Variants of an antibody Fv against a Klebsiella phage tail spike domain

The starting design was an antibody Fv that sat against a largely helical face of the Peptidase S74 domain of a probable tail spike protein from a Klebsiella phage. All structures and binding changes came from computational assessment of predicted interfaces, and none was measured.

Target sequence: SDENYKSNIQKIPDELLDAWENVEFNMWKMKAAINVKGITDARWHVGYIAQKIKSVLENAGLNWQDYGLITYESWIESEETYDQNGNVLSPYKAEGEIYMLRMEECLAVEMAYQRRKLDRIEKQLQK

Starting design: VH: QVQLVQSGAEVKKPGASVKVSCKAFGYTFLFYKIHWVRQAPGQGLEWVGWIYMKNGRTNYAQKFQGRVTMTRDTSISTAYMELSRLRSDDTAVYYCARPDLYNNALDIWGQGTMVTVSS VL: DIQMTQSPSSVSASVGDRVTIACRASESVFNELNWYQQRPGKAPQLLIYAADNLESGVPSRFSGSGSGTDFTLTINSLQPEDFATYYCQQSKDTRVTFGGGTKLEIK

A model of the two together, with the target as the first chain:
């Protein structure tokens, strides 16, 4: 993407890549799918679990909030509101919260980690 | 097999310092923090702080800031907590505990070290 | 820091009873809430992590529920070995905090 919108351009630091060694891929079934289809018919999903990445970074002494890898959002309950004509202006919204992953960034770190590891292995194999 | 083994009981006078050790067995010491948690007689659990084993970075509860120092010796897989300027209300069992790498729950606890502060 | 409030402070119950223990956080901890059991004279032991996941070896009569600020530990069909003190603890923040504890006593 466009360099004009970016500052402090640098390599991904070794500290983050070192921490990433403990990040693992997972598979899971969604609780909602199990409730509807039963455990046998609910499908497996693959990827990362946000809280596990958060924990791995924290245990490596990093602040997960310094990176765009994970976001945490919360919202309070809001009532339905109307304009002067009776049309819905803001719909009802139940309170909620979620950890989310920016999967593309996580995969970029994964690939940088793996490239670094491959480079190190290749150097050990050189004559 | 994974365990934390703490140093023995201590009796101290007010104004002194105490240093409690916590030796880790059966896991990769450098990957984890160690938390210190204390419990006064008949009271609940109180978090004192944590230390990250790889680089020695610490985080202390506000109540103990300025009186507690946490260190480690990675060559012998041992964490330390030193509490200075002891008062009678520092009398407690002091636990070390390890968080699980993936959920941060304290899944391994030491046996506890009783520290008694009396005149 | 995130404050954790447990209720009740003590419960008197009989073997076979169903007991619930409540825990409330001063701000949302989402699902990052853990429960510990402490028997007299012993170190605490992890019982439940991430609100509703039983630690390995924990009997299925224990269950956890809740999200956000309000959490519950439930013990179905109490056994003699369940008379202990129970603590909730948030780990959303690395500066962890514990509830005040709930002592479960035999009636």
């Amino acid at each position: 993407s466009d360099e004009n919108y970016k500052s402090n351009i640098q390599k991904i630091p070794d500290e983050l890549l070192d921490a990433w060694e403990n990040v693992e891929f997972n598979m899971w079934k969604m609780k909602a799918a199990i409730n509807v289809k039963g455990i046998t018919d609910a499908r497996w999903h693959v990827g990362y679990i946000a809280q596990k990445i958060k924990s791995v970074l924290e245990n490596a002494g990093l602040n997960w909030q310094d990176y765009g890898l994970i976001t945490y959002e919360s919202w309070i309950e809001s009532e339905e509101t109307y304009d002067q004509n009776g049309n819905v202006l803001s719909p009802y919204k139940a309170e909620g919260e979620i950890y989310m992953l920016r999967m593309e960034e996580c995969l970029a770190v994964e690939m940088a980690y793996q490239r670094r590891k491959l480079d190190r292995i290749e150097k050990q194999l050189q004559k | 097999q994974v365990q934390l083994v703490q140093s023995g009981a201590e009796v101290k006078k007010p104004g002194a310092s105490v240093k409690v050790s916590c030796k880790a067995f059966g896991y990769t010491f450098l990957f984890y923090k160690i938390h210190w948690v204390r419990q006064a007689p008949g009271q609940g659990l109180e978090w004192v702080g944590w230390i990250y084993m790889k680089n020695g970075r610490t985080n202390y509860a506000q109540k103990f800031q300025g009186r507690v120092t946490m260190t480690r010796d990675t060559s012998i897989s041992t964490a330390y907590m030193e509490l200075s300027r002891l008062r009678s209300d520092d009398t407690a069992v002091y636990y070390c505990a390890r968080p699980d790498l993936y959920n941060n729950a304290l899944d391994i606890w030491g046996q506890g070290t009783m520290v008694t502060v009396s005149s | 820091d995130i404050q954790m409030t447990q209720s009740p402070s003590s419960v008197s119950a009989s073997v076979g009873d169903r007991v619930t223990i409540a825990c409330r956080a001063s701000e949302s901890v989402f699902n990052e809430l853990n429960w510990y059991q402490q028997r007299p004279g012993k170190a605490p032991q992890l019982l439940i992590y991430a609100a509703d996941n039983l630690e390995s070896g924990v009997p299925s009569r224990f269950s956890g529920s809740g999200s956000g600020t309000d959490f519950t530990l439930t013990i179905n069909s109490l056994q003699p070995e369940d008379f202990a003190t129970y603590y909730c603890q948030q780990s959303k923040d690395t500066r962890v905090t514990f509830g005040g504890g709930t002592k479960l006593e035999i009636k």

Residues were numbered sequentially along each chain. In CDR-H3, heavy L101, Y102 and N104 lay along the target helix carrying S55, V56, E58 and N59. Heavy F31 met target N22, while heavy K33 and Y52 covered the helix end, from E58 to G61. Light S28, F30 and E32 faced target E97 and Y99, with light E32 also reaching target K54.

Heavy N103L replaced a CDR-H3 asparagine that only grazed target S55. In this mutant, predicted recognition of the target was far poorer. No reliable pose emerged, and so slight a contact did not explain the loss; the asparagine may have supported the loop's shape.

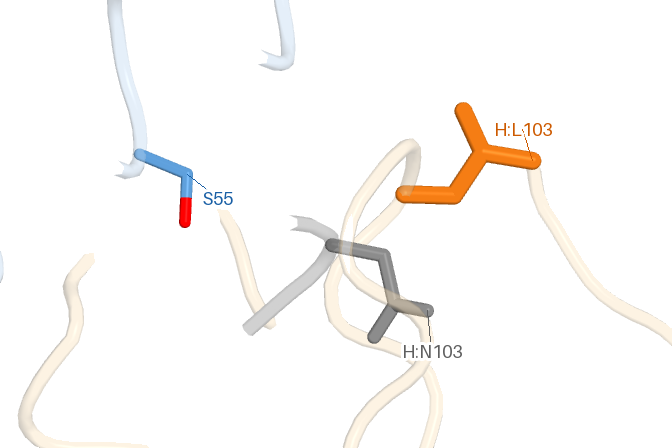
Heavy N103L near target S55, with the old side chain gray, the new one orange and target residues blue. Throughout, dashed lines are the polar contacts of just the one model drawn; the discussion ignores those that don't recur across predictions.

Heavy L101I altered a leucine that lay against target N22 and N59 and hydrogen-bonded to N59 through its backbone. Modelled binding paralleled that of the parent sequence, which was retained. Isoleucine kept the N22 contact and the N59 bond and added a backbone bond to target V56, suggesting that either branched hydrocarbon fitted.

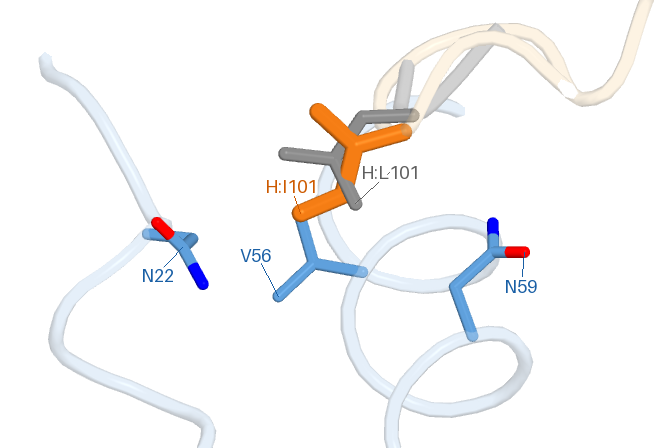
Heavy L101I with target N22, V56 and N59.

Heavy D100T+L101H+N104Y changed that leucine, an aspartate marginally touching target N59, and an asparagine hydrogen-bonded to target S55, E58 and N59. The mutant was predicted to lose much of its affinity and could not be placed with confidence. Tyrosine may have disrupted the asparagine's compact polar network, but no single mutation could be blamed.

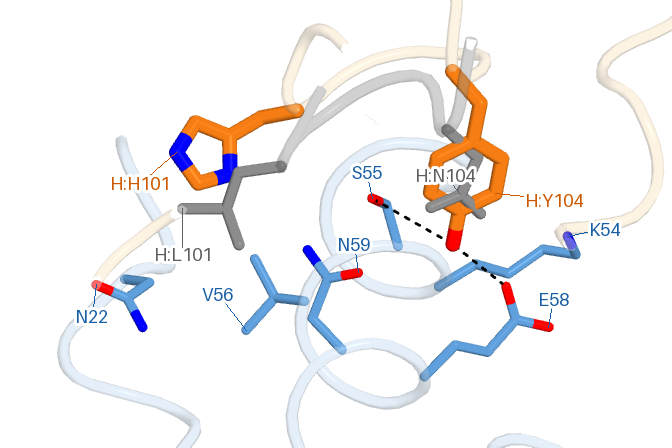
Heavy L101H and N104Y with target N22, S55, E58 and N59.

Heavy K33A shortened a CDR-H1 lysine that bonded to the backbone of target E58 and rested on N59. With this mutation, predicted binding was better, and the mutant became the parent sequence. Alanine scarcely reached N59; elsewhere, heavy N55 gained a hydrogen bond to target E15 and heavy N104 lost its bond to target S55. Confining a charged lysine there may have cost more than its contacts returned.

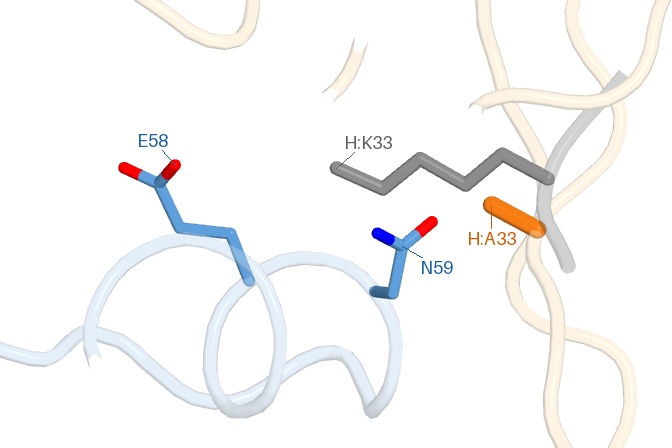
Heavy K33A with target E58 and N59.

Light E32G removed a CDR-L1 side chain that formed a salt bridge with target K54 and both hydrogen-bonded to and leaned on target Y99. Binding was expected to decrease sharply relative to the parent sequence. No dependable pose was obtained. Glycine probably left a gap beside Y99 or loosened the loop.

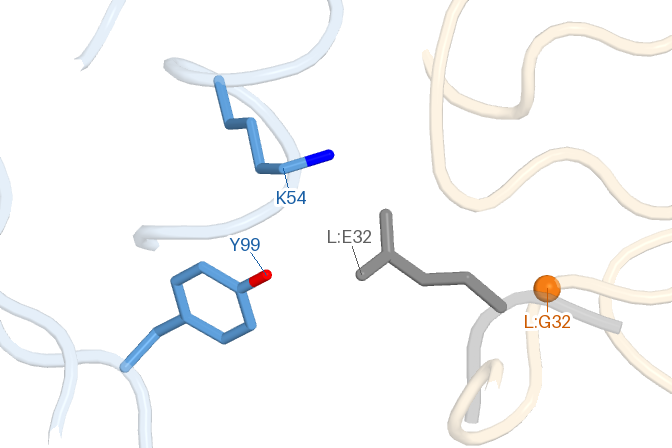
Light E32G with target K54 and Y99.

Light F30V replaced an aromatic ring lying against target E97 and Y99. In this mutant, predicted recognition improved, and the mutation was carried forward. Valine kept both contacts, light N31 gained a hydrogen bond to target Q51, and heavy F31 lost its packing against target N22. The smaller residue may have let the loop settle differently in this background.

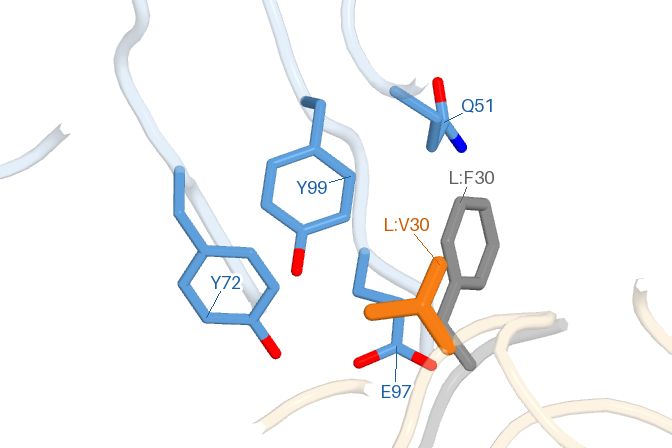
Light F30V with target Q51, Y72, E97 and Y99.

Heavy K54R exchanged a CDR-H2 lysine that was salt-bridged to target D18. Its computed binding matched that of the parent sequence, and it was not adopted. Arginine lay against D18 and bridged to target E21 instead, apparently trading one acidic partner for another.

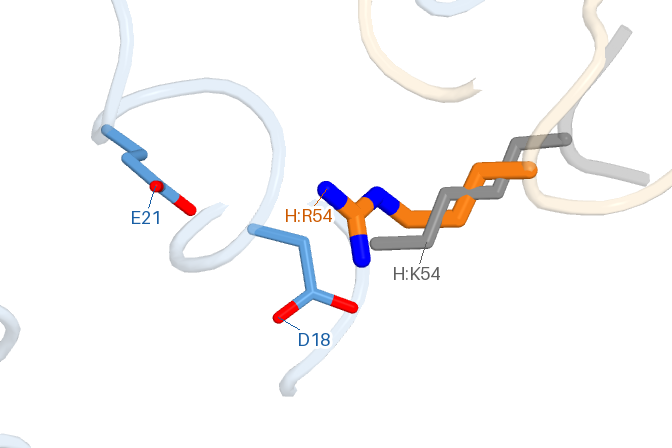
Heavy K54R with target D18 and E21.

Heavy F31Y+Y52A was combined with light E55H. Heavy F31 had only brushed target E21, N22 and N59, heavy Y52 had covered target N59, A60 and G61, and light E55 had made no lasting contact. The mutant was predicted to gain substantially in affinity and became the parent sequence. Heavy Y31 hydrogen-bonded to target E21 and packed against N22, while light H55 remained without steady contact. Heavy A52 hardly met the target, but nearby heavy N55 gained a bond to the backbone of target A60. Both the added hydroxyl and the room freed at the helix end could have helped, though this mutant did not separate the mutations.

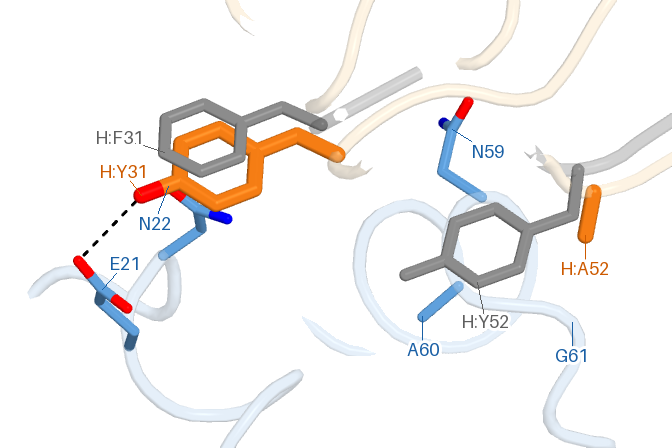
Heavy F31Y and Y52A with target E21, N22, N59, A60 and G61.

Light V30F restored phenylalanine where valine touched target E97 and Y99. Under this reversal, modelled binding was essentially unaffected, and valine stayed. The ring added contact with target I98, while light N31 lost its bond to target Q51. Valine's earlier advantage thus seemed to depend on the surrounding sequence.

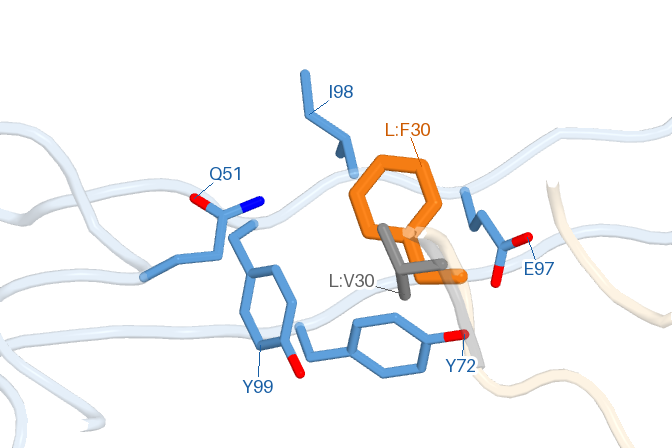
Light V30F with target Q51, Y72, E97, I98 and Y99.

Heavy A52H enlarged the alanine that skimmed target N59, A60 and G61. Binding was expected to decrease relative to the parent sequence. Histidine hydrogen-bonded to the target backbone at E58, N59 and G61, but heavy N55 lost its G61 bond, and heavy Y31 and K54 lost packing. The ring appeared to make its contacts at its neighbours' expense.

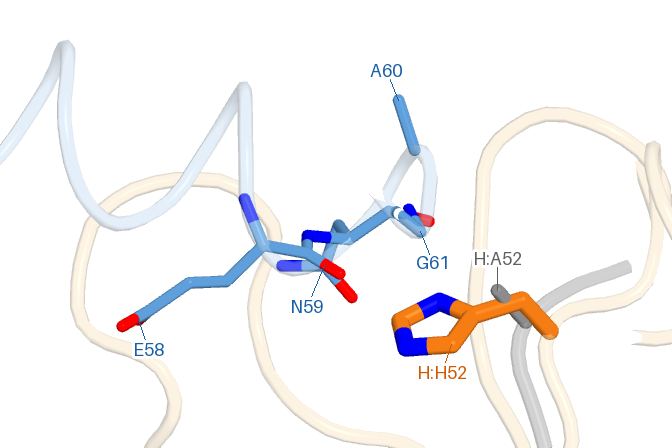
Heavy A52H with target E58, N59, A60 and G61.

Heavy K54R recurred in the newer background, where lysine both packed and formed a salt bridge with target D18. Predicted recognition was intact, and lysine was retained. Arginine touched target D18 and A60 without a salt bridge, suggesting that this ion pair was dispensable.

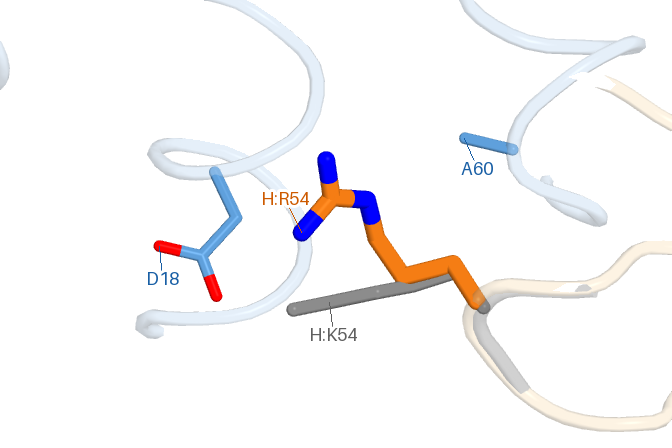
Heavy K54R with target D18 and A60.

Light E32M put an uncharged residue in place of the glutamate that engaged target K54 and Y99. Modelled binding was on a par with the parent sequence, which stood. Methionine gave up the salt bridge and hydrogen bond but lay against target Q51 and Y99. Together with the glycine mutant, this implied that filling the space mattered more than charge.

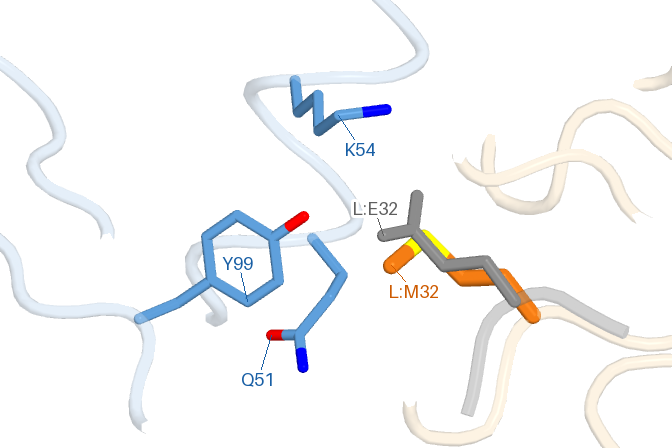
Light E32M with target Q51, K54 and Y99.

Heavy Y102M replaced a tyrosine that hydrogen-bonded to target N22, E24 and S55 and nestled against E24, K52 and V56. The mutant was predicted to keep the affinity of the parent sequence and was not carried forward. Methionine preserved the packing without those bonds, while the backbone of heavy D100 and L101 bonded to target S55. Nonpolar bulk seemed to be the main requirement.

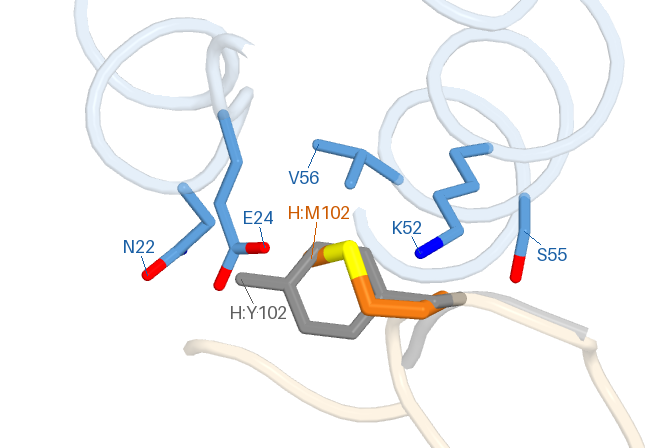
Heavy Y102M with target N22, E24, K52, S55 and V56.

Heavy A52Y returned tyrosine to where alanine lightly touched target N59, A60 and G61. With this mutation, computed binding was far worse. The ring covered those residues again, but heavy N55 lost its bonds to the A60 and G61 backbone and its packing against G61. This reversal isolated the value of alanine, which probably let CDR-H2 approach the helix end more closely than tyrosine or histidine allowed.

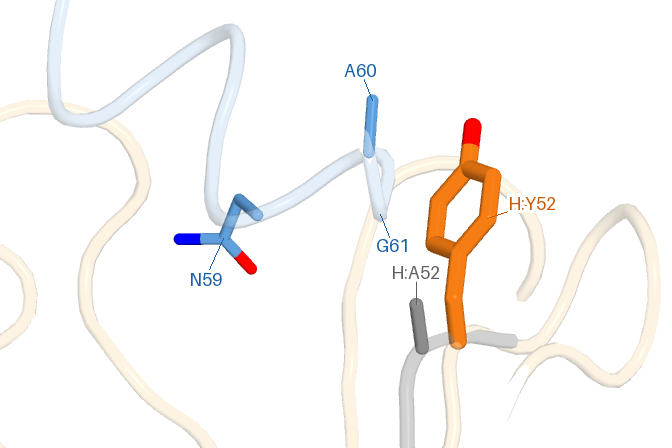
Heavy A52Y with target N59, A60 and G61.

Heavy Y32Q changed a CDR-H1 tyrosine in faint contact with target N59. Binding was expected to stay level with the parent sequence, which was kept. Glutamine packed against N59, but the added contact apparently brought no net benefit.

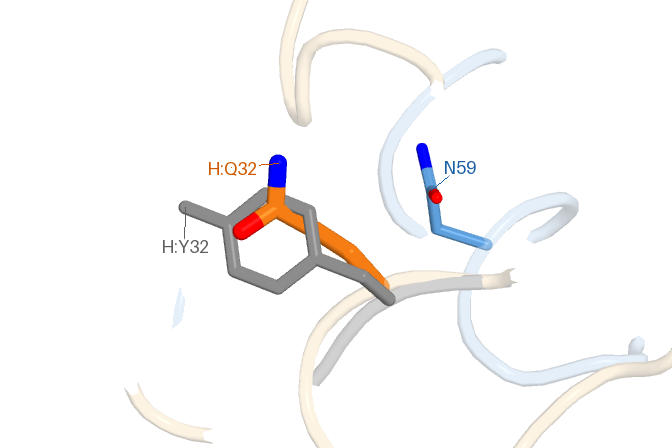
Heavy Y32Q with target N59.

Heavy A33L+K54R was combined with light V30I. Heavy A33 had bonded through its backbone to target N59, heavy K54 had paired with target D18, and light V30 had touched target E97 and Y99. Predicted recognition was about the same, and none of the mutations was adopted. Leucine kept the backbone bond and packed against target E58 and N59, arginine barely reached D18, and isoleucine added target Y72. Heavy position 33 therefore seemed to accept uncharged bulk, although opposing effects could have cancelled.

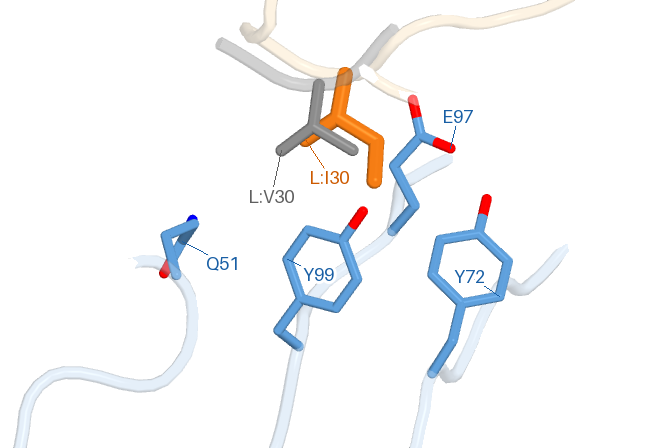
Light V30I with target Q51, Y72, E97 and Y99.

Heavy L101N introduced an amide where leucine packed against target N22, V56 and N59 and shared a backbone bond with V56. The mutant's modelled binding fell short of the parent sequence. Asparagine still touched V56 and hydrogen-bonded to N59, but lost the other packing and the backbone bond. A polar group of similar size was probably a poor substitute for leucine's nonpolar surface.

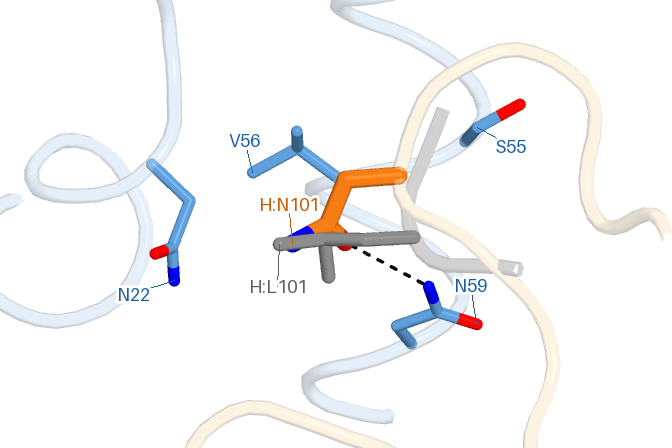
Heavy L101N with target N22, S55, V56 and N59.

Heavy L101I changed the branching of the same leucine, seated among target N22, V56 and N59. The mutant was predicted to hold its affinity, and leucine remained. Isoleucine preserved that packing and the V56 backbone bond, consistent with a need for hydrophobic character more than an exact shape.

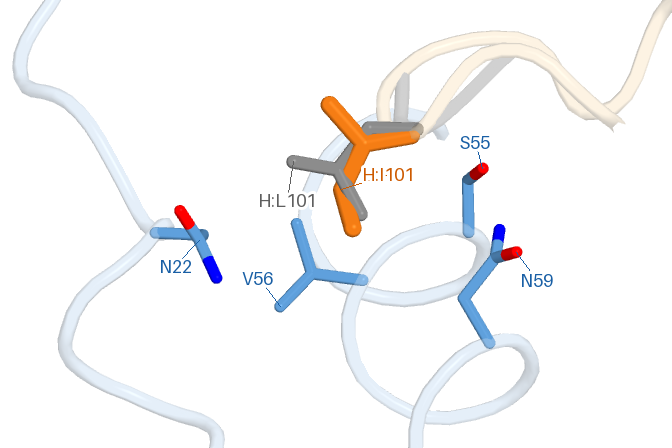
Heavy L101I with target N22, S55, V56 and N59.

The best design overall carried heavy F31Y+K33A+Y52A and light F30V+E55H. Its predicted binding was far better than that of the starting design, and its interface was modelled with confidence.

Final design: VH: QVQLVQSGAEVKKPGASVKVSCKAFGYTFLYYAIHWVRQAPGQGLEWVGWIAMKNGRTNYAQKFQGRVTMTRDTSISTAYMELSRLRSDDTAVYYCARPDLYNNALDIWGQGTMVTVSS VL: DIQMTQSPSSVSASVGDRVTIACRASESVVNELNWYQQRPGKAPQLLIYAADNLHSGVPSRFSGSGSGTDFTLTINSLQPEDFATYYCQQSKDTRVTFGGGTKLEIK

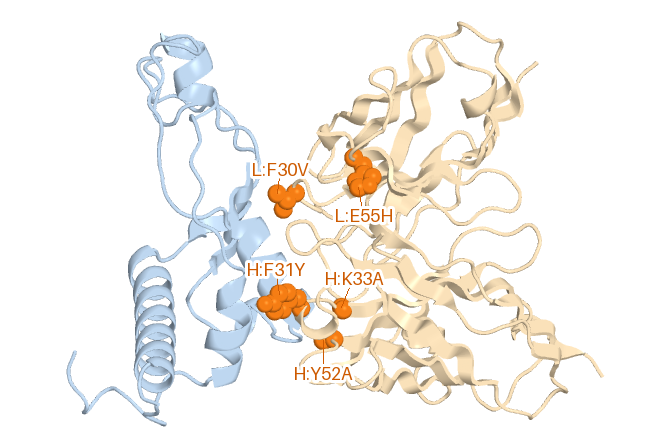
The final complex, with the target pale blue, the binder pale orange and side chains that differ from the start as orange spheres.

The predictions favored a binder anchored by CDR-H3 along target S55 to N59, with a branched hydrophobic residue at heavy 101 and a large packing residue, tyrosine or methionine, at heavy 102. They supported keeping asparagine at heavy 103 and 104, although the latter was changed only in combination. At the helix end they favored alanine at heavy 52, apparently so that heavy N55 could reach the target backbone, and an uncharged residue at heavy 33. Heavy Y31 bonded to target E21, but its contribution was never isolated. Beside target Y99, glutamate or methionine served at light 32, and several hydrophobic residues served at light 30. The predictions disfavored rings at heavy 52, lysine at heavy 33, asparagine at heavy 101, leucine at heavy 103 and glycine at light 32. Close fit generally appeared to matter more than any single salt bridge or hydrogen bond.